An arginine juts from one of the target's helices, beside a stretch of small and oily side chains, and pairs with an aspartate of the starting binder. The target is a flagellar basal-body/hook protein C-terminal domain-containing protein from Gammaproteobacteria, possibly just one domain of it, and the binder is an 80-residue minibinder.

Target sequence: MSESTSEIIKVSMAQQMATTELAAMNIAKANIPLSKSEAAEYKSLFQSAMVKAGANQEALQQAKPIKTVFEPTNPLADENGNVLYANIDVADEFIKMTLAKRAYEANIRVYNNLSTMRSKALELGK

Starting binder: MSEEEKKEIEEEIDEIMEELKGDEEFVEALEKLREYTDDPQLILDIALILQADFLLGIEPDPEALVEAVIEALEEEEEEE

Co-folded model of the target and the binder:
Amino acid sequence: MSESTSEIIKVSMAQQMATTELAAMNIAKANIPLSKSEAAEYKSLFQSAMVKAGANQEALQQAKPIKTVFEPTNPLADENGNVLYANIDVADEFIKMTLAKRAYEANIRVYNNLSTMRSKALELGK
Amino acid sequence: MSEEEKKEIEEEIDEIMEELKGDEEFVEALEKLREYTDDPQLILDIALILQADFLLGIEPDPEALVEAVIEALEEEEEEE
């Protein structure tokens, strides 16, 4: 396997792992109200994970990682009764996590398949 | 690999192909890959990677991925 081929597959694996981690983070934070500092931290982490996952510029610009919900009885509600949440649909995130995990595992199989073939050829010299 | 495993793999490839058949770049890339390998697991794995790229909004590049894989396959054979 050439160095360029190995690099393309490694980048794909890193993107899919980052996507899986993003989906898992989203599911873990779903329906948990966020302070302003927590929302800022989540937004920063979300954008970094999108870049690592290979999101194109359009996806980055369209992303809305934080939503506001009117819940005036929530302890974290602001003066207007609005609470910050991660902008997450749990069902969609579970589907995304499943797709990304399958793709990550597929990348591992491709990498190992191609690396094993090259390793065998070099080792045996035949 | 058993004939039952091969059939299951081919069915899964067919499902992904049906889902993305409207994407000409995806279809052409997988058809090209089949010219260089008969390994159904490898074909499925490439299809799974591309399926995720397409559905998750990762900018898909089916041609680049398939050409990279083809380069690796050709390293065990002659020139192009």

All structures and changes in binding described here come from computation, not measurement. Each step mutates the current lead, the best design so far. Mutated positions belong to the binder, and the residues they touch belong to the target.

## Step 1: positions 39, 46, 71

What follows from D to I at position 39, I to F at 46 and E to S at 71? D39 grazes N113, I46 rests on V110, and E71 brushes S2, S4 and T5.

Result: The design is predicted to bind much worse. F46 still meets V110, I39 has no steady partner, and S71 only grazes T5. The binder's L56 and E76 lose contacts too, so the larger ring may shift the fit.

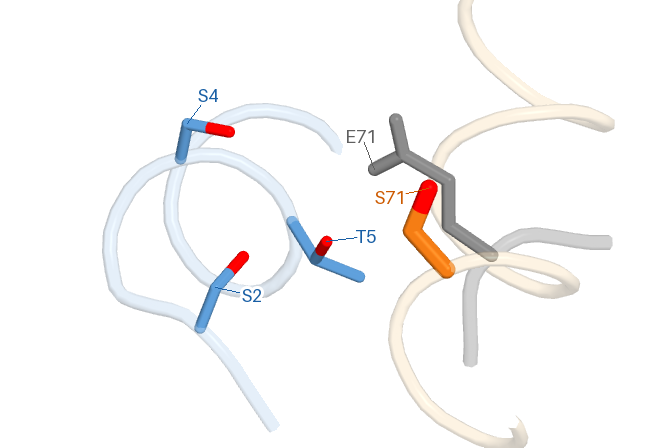
E to S at position 71 near target S2, S4 and T5, with the old side chain gray, the new orange and the target blue. Only one of the repeated predictions is pictured each time, with dashes for its possible hydrogen bonds; the text counts only contacts that most of the models share.

## Step 2: positions 41, 49, 76

How about Q to R at position 41, I to M at 49 and E to A at 76? Q41 skims R109, I49 lies against A106 and N107, and E76 against M117.

Result: The predicted effect is neutral, and the lead stays. M49 and A76 preserve the packing, while R41 puts a like charge near R109 with no evident net cost.

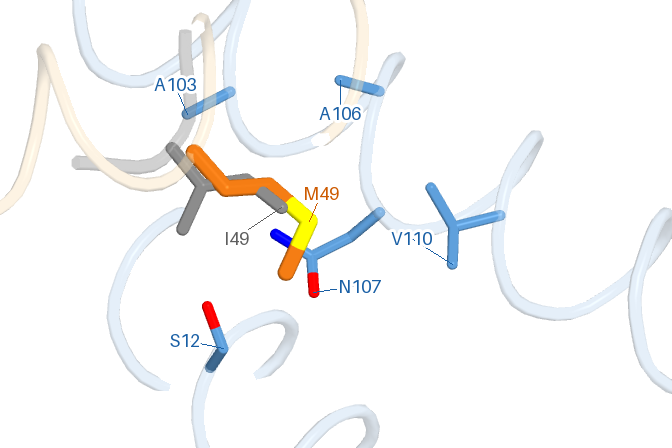
I to M at position 49, with target A106 and N107.

## Step 3: positions 55, 68, 72

What comes of L to I at position 55, A to H at 68 and A to Y at 72? L55 touches L99. A68 contacts T5 and I8, with a backbone hydrogen bond to T5. A72 meets M1 and L114.

Result: This variant is predicted to bind worse. I55 keeps L99 and Y72 hydrogen-bonds to R118, but the T5 bond and the M1 contact disappear. Bulky rings on this face of binder helix 4 may push it away.

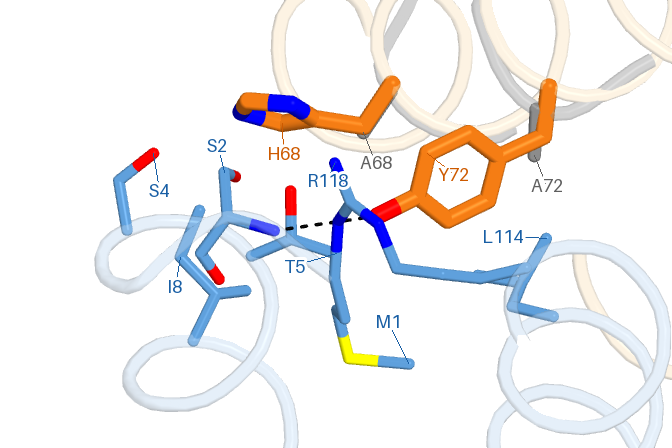
A to Y at position 72 and A to H at 68 near target T5, I8, L114 and R118, with the old binder overlaid on the new pose.

## Step 4: positions 55, 65, 71

What if L to I at position 55 comes with L to V at 65 and E to A at 71? L55 rests on L99, L65 barely reaches I8, and E71 brushes S2, S4 and T5.

Result: The predicted effect is strongly negative. V65 still only grazes I8, A71 has no steady contact, and the binder's L56 leaves L99. These small differences do not readily explain so large a drop.

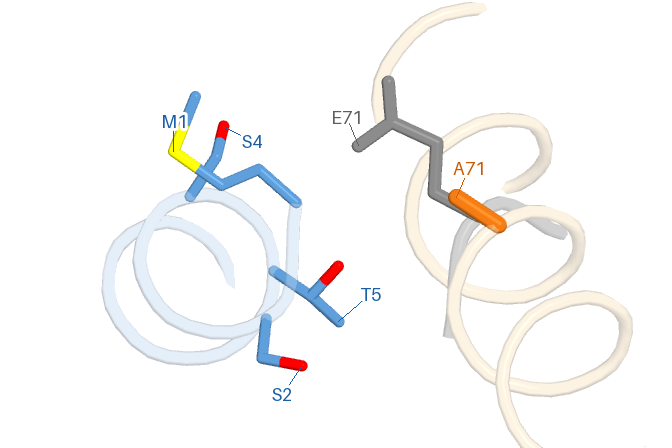
E to A at position 71, with target S2, S4 and T5.

## Step 5: position 71

What does E to N at position 71 do alone? The glutamate lightly touches S2, S4 and T5.

Result: Predicted binding is about the same, so the lead stands. N71 grazes T5, and the binder's L73 gains L114. The negative charge here seems dispensable.

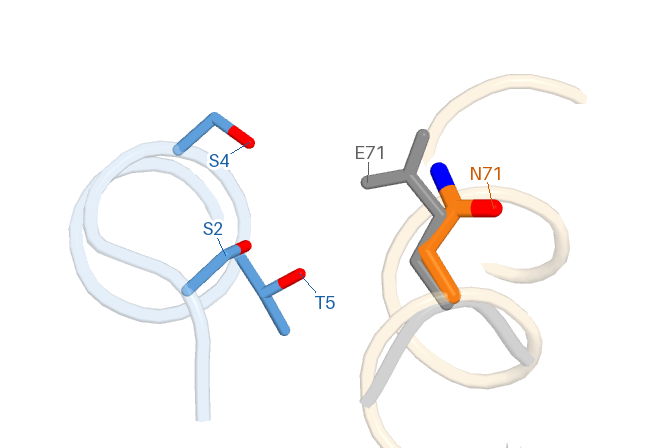
E to N at position 71, with target S2, S4 and T5.

## Step 6: positions 58, 65, 72

How does the binder take I to K at position 58, L to Y at 65 and A to G at 72? I58 touches G54, L65 grazes I8, and A72 meets M1 and L114.

Result: It is predicted to bind better and becomes the current lead. Y65 covers I8 and I9 and hydrogen-bonds to N107, K58 keeps G54, and G72 makes little contact. The ring plausibly fills space that leucine leaves empty, though its share is not isolated.

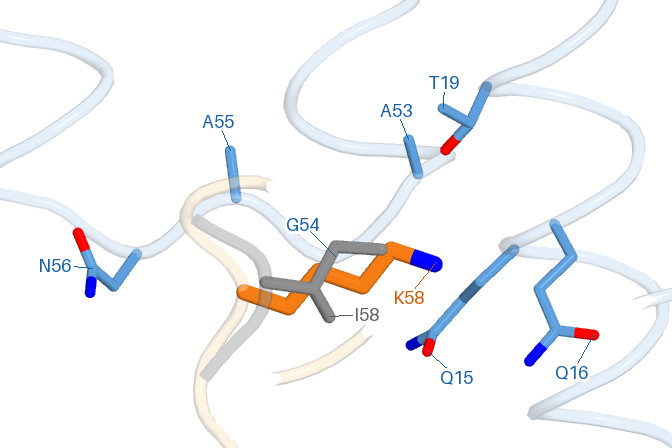
I to K at position 58, with target Q16, T19 and G54.

## Step 7: positions 39, 45, 48

What happens with D to T at position 39, D to A at 45 and L to F at 48? D39 skims N113. D45 and L48 both lie against A106, and D45 forms the salt bridge with R109.

Result: The variant is predicted to bind far worse, and its placement is too uncertain to describe contacts. Removing the acid beside R109 or crowding A106 could be responsible.

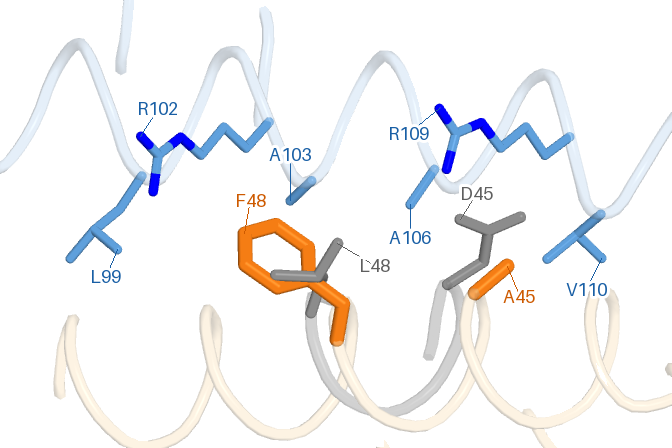
D to A at position 45 and L to F at 48, with target A106 and R109.

## Step 8: positions 45, 76, 80

What about D to E at position 45, E to R at 76 and E to G at 80? D45 pairs with R109, E76 now grazes N113 and L114, and E80 has no steady partner.

Result: The predicted effect is negligible, leaving the lead in place. E45 retains its packing without the salt bridge, R76 hydrogen-bonds to N113, and G80 brushes K120. Gains and losses may cancel.

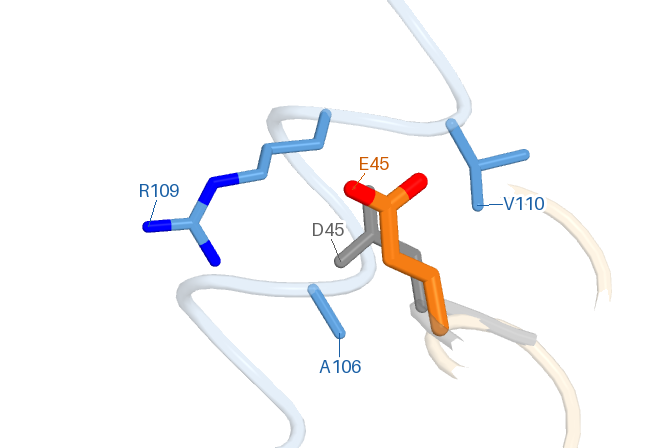
D to E at position 45, with target A106, R109 and V110.

## Step 9: positions 65, 75, 80

Where do Y to F at position 65, E to D at 75 and E to K at 80 take the design? Y65 touches I8, I9 and N107, E75 bonds to the backbone of M1 and S2, and E80 is free.

Result: It is predicted to bind about as well, and the lead is unchanged. F65 keeps only I8, D75 keeps its S2 bond, and K80 stays free. The ring at 65 probably matters more than its hydroxyl.

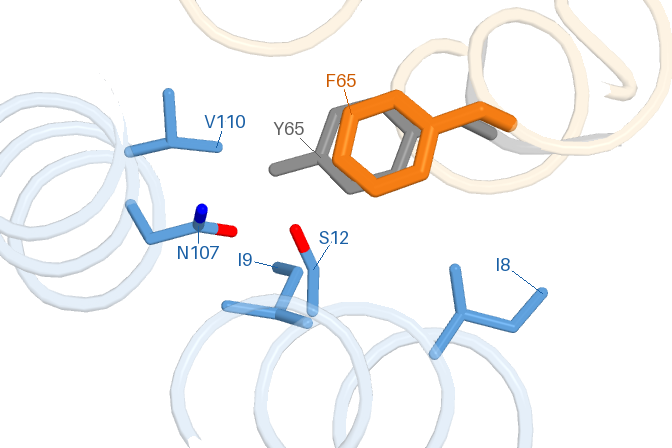
Y to F at position 65, with target I8, I9 and N107.

## Step 10: positions 65, 71, 76

What is the effect of Y to W at position 65, E to K at 71 and E to Q at 76? Y65 touches I8, I9 and N107, E71 now hydrogen-bonds to T5, and E76 skims N113 and L114.

Result: The predicted effect is positive, and all three mutations carry forward. W65 spans I8, I9 and S12. K71 rests on S2 and bonds to S4. Q76 hydrogen-bonds to N113 and the T116 backbone and lies against L114 and R118. Its amide can donate to backbone carbonyls, unlike a carboxylate, which may contribute.

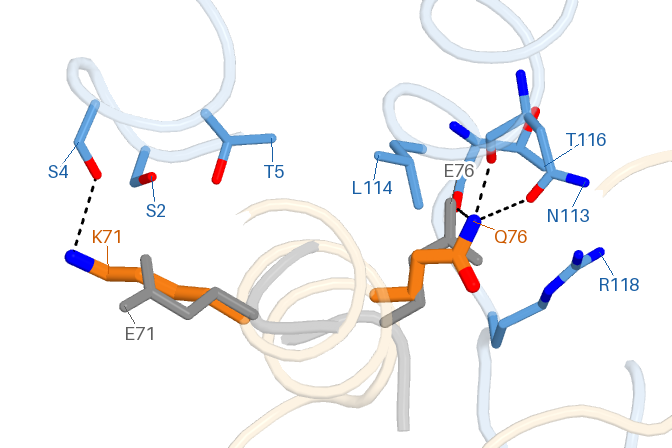
E to Q at position 76 and E to K at 71, with target S2, S4, N113, T116 and R118.

## Step 11: positions 39, 53, 65

How do D to N at positions 39 and 53 fare with W to Y at 65? D39 now hydrogen-bonds to N113, D53 grazes Q16, and W65 covers I8, I9 and S12.

Result: Together they are predicted to bind worse than the lead. N39 loses its bond, N53 still grazes Q16, and Y65 trades S12 for N107. The lost bond or the smaller ring may account for it.

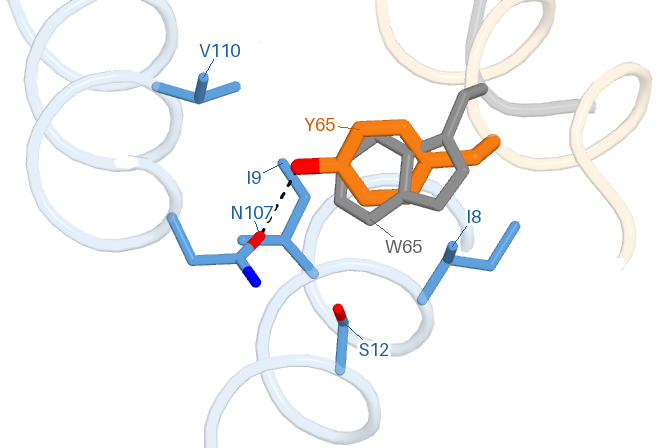
W to Y at position 65, with target I8, I9, S12 and N107.

## Step 12: positions 49, 56, 78

What do I to L at position 49, L to Y at 56 and E to P at 78 bring? I49 meets A106 and N107, L56 meets K96 and L99, and E78 skims M117.

Result: The predicted effect is negative. L49 adds A103, Y56 keeps the same partners, and P78 has none. The binder's K58 loses hydrogen bonds it has formed with Q16 and T19, suggesting that tyrosine disturbs the adjoining loop.

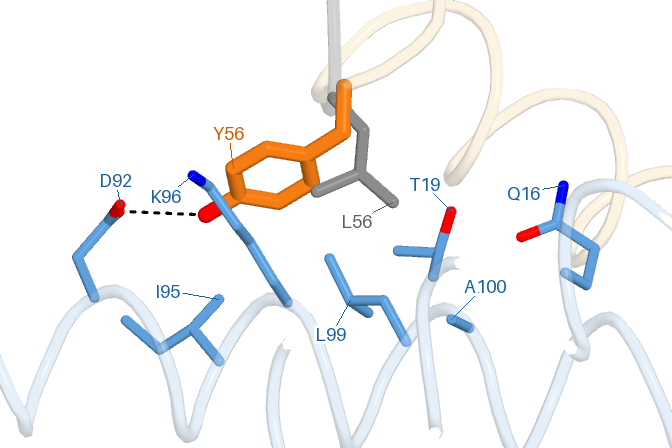
L to Y at position 56, with target Q16, T19, K96 and L99.

## Step 13: positions 51, 58, 65

What follows Q to K at position 51, K to V at 58 and W to D at 65? Q51 touches L99. K58 bonds to Q16, T19 and the A53 backbone. W65 covers I8, I9 and S12.

Result: This design is predicted to bind much worse. K51 keeps L99, but V58 only brushes Q15 and A53, and D65 only I8. Valine lacks lysine's reach and amino group, and aspartate suits an oily patch poorly, so both probably hurt.

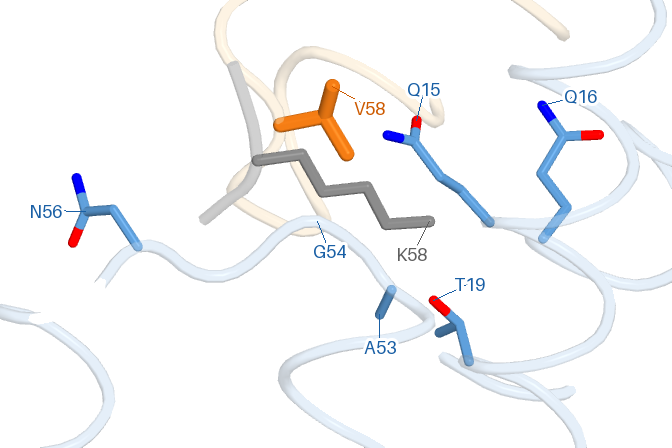
K to V at position 58, with target Q15, Q16, T19 and A53.

## Step 14: positions 65, 72, 76

What if W to L at position 65, G to A at 72 and Q to E at 76 restore the starting residues? W65 spans I8, I9 and S12, G72 grazes T5 and L114, and Q76 bonds around N113 and T116.

Result: The predicted effect is negative. A72 regains M1 and L114, but L65 barely reaches I8 and E76 has no steady contact. The restored alanine apparently cannot offset those losses.

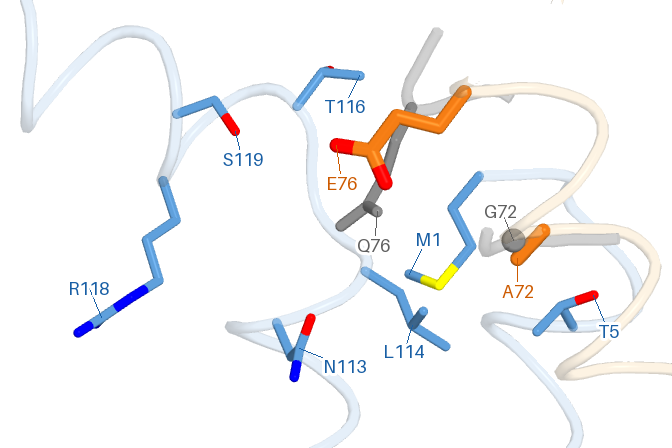
Q to E at position 76 and G to A at 72, with target M1, N113, L114 and T116.

## Step 15: position 60

What does P to V at position 60 do? This loop proline has no steady contact with the target.

Result: The mutant is predicted to bind better and takes over as the current lead. V60 has no steady contact either, but the binder's A52 now meets L99, its D53 bonds to Q16, and its K58 to the Q15 backbone. Removing proline's backbone restraint may let the loop settle.

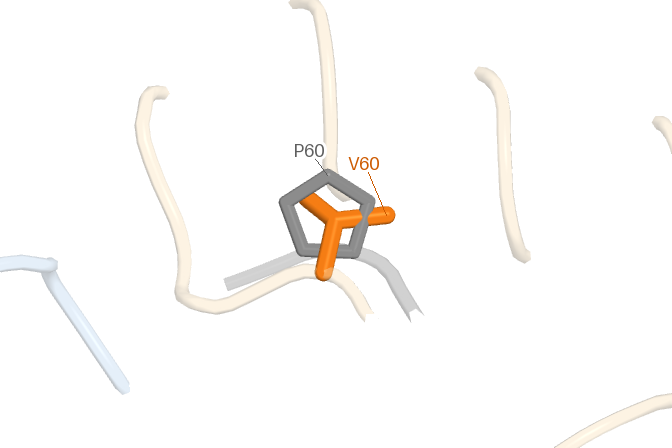
P to V at position 60, with no target residue close enough to draw.

## Step 16: positions 55, 56, 80

How about L to Y at position 55, L to M at 56 and E to Q at 80? Both leucines rest on L99, L56 also touches K96, and E80 is free.

Result: The predicted effect is negative. Y55 bonds to D92 and adds I95 and K96, M56 adds T19 and A100, and Q80 skims M117 and R118. Yet the binder's K58 loses its bonds to Q15 and N56, so the extra packing may come at the loop's expense.

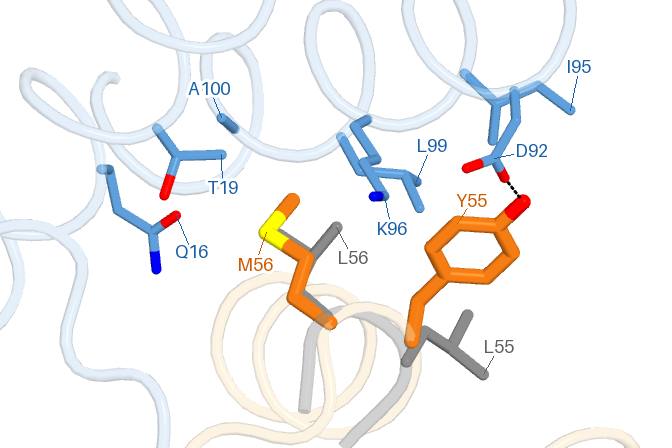
L to M at position 56 and L to Y at 55, with target T19, D92, K96 and L99.

## Step 17: positions 49, 55, 73

What comes of I to Y at position 49, L to M at 55 and L to F at 73? I49 lies against A106 and N107, L55 against L99, and L73 against L114.

Result: The design is predicted to bind far worse. M55 keeps L99 and F73 adds N113, but Y49 leaves its partners for S12, and the binder's L42 and I46 lose V110. The ring at 49 is probably too large for that space.

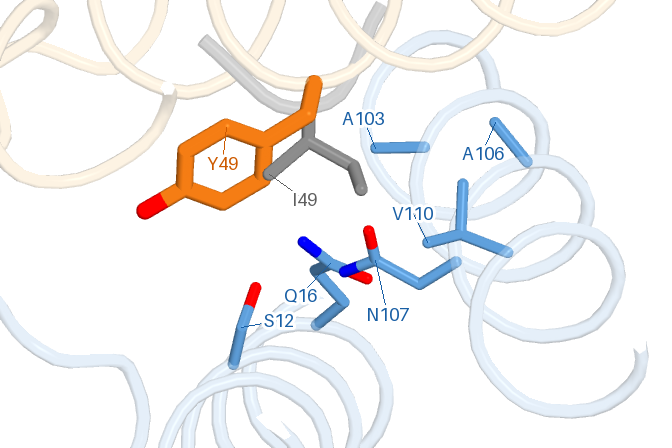
I to Y at position 49, with target S12, A106, N107 and V110.

## What this target wants

The best design is the lead from step 15, which is predicted to bind far better than the starting binder. It differs from the start by K58, V60, W65, K71, G72 and Q76.

Final binder: MSEEEKKEIEEEIDEIMEELKGDEEFVEALEKLREYTDDPQLILDIALILQADFLLGKEVDPEAWVEAVIKGLEEQEEEE

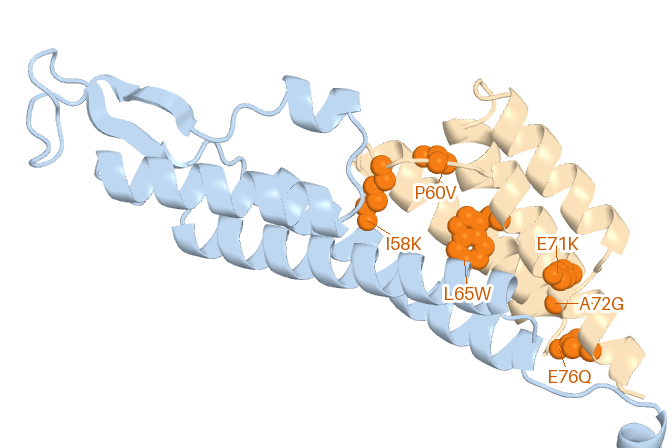
The final complex, with the target pale blue, the binder pale orange and the mutated side chains as orange spheres.

The predictions favor aliphatic side chains at binder positions 42, 46, 48, 49, 55 and 56, lying along target L99, A106 and V110, with an acid at 45 beside target R109. They favor an aromatic at 65, preferably tryptophan, over target I8 and I9. Around this core, they favor lysine at 58 reaching target Q16 and T19, glutamine at 76 near target N113 and T116, small residues at 68 and 72, and valine over proline at 60.

They disfavor designs with rings at 46, 48, 49, 55, 56, 68 or 72, or with short side chains at 58 and 65. Most of these preferences are inferred from combined mutations, and only the gain at position 60 is isolated.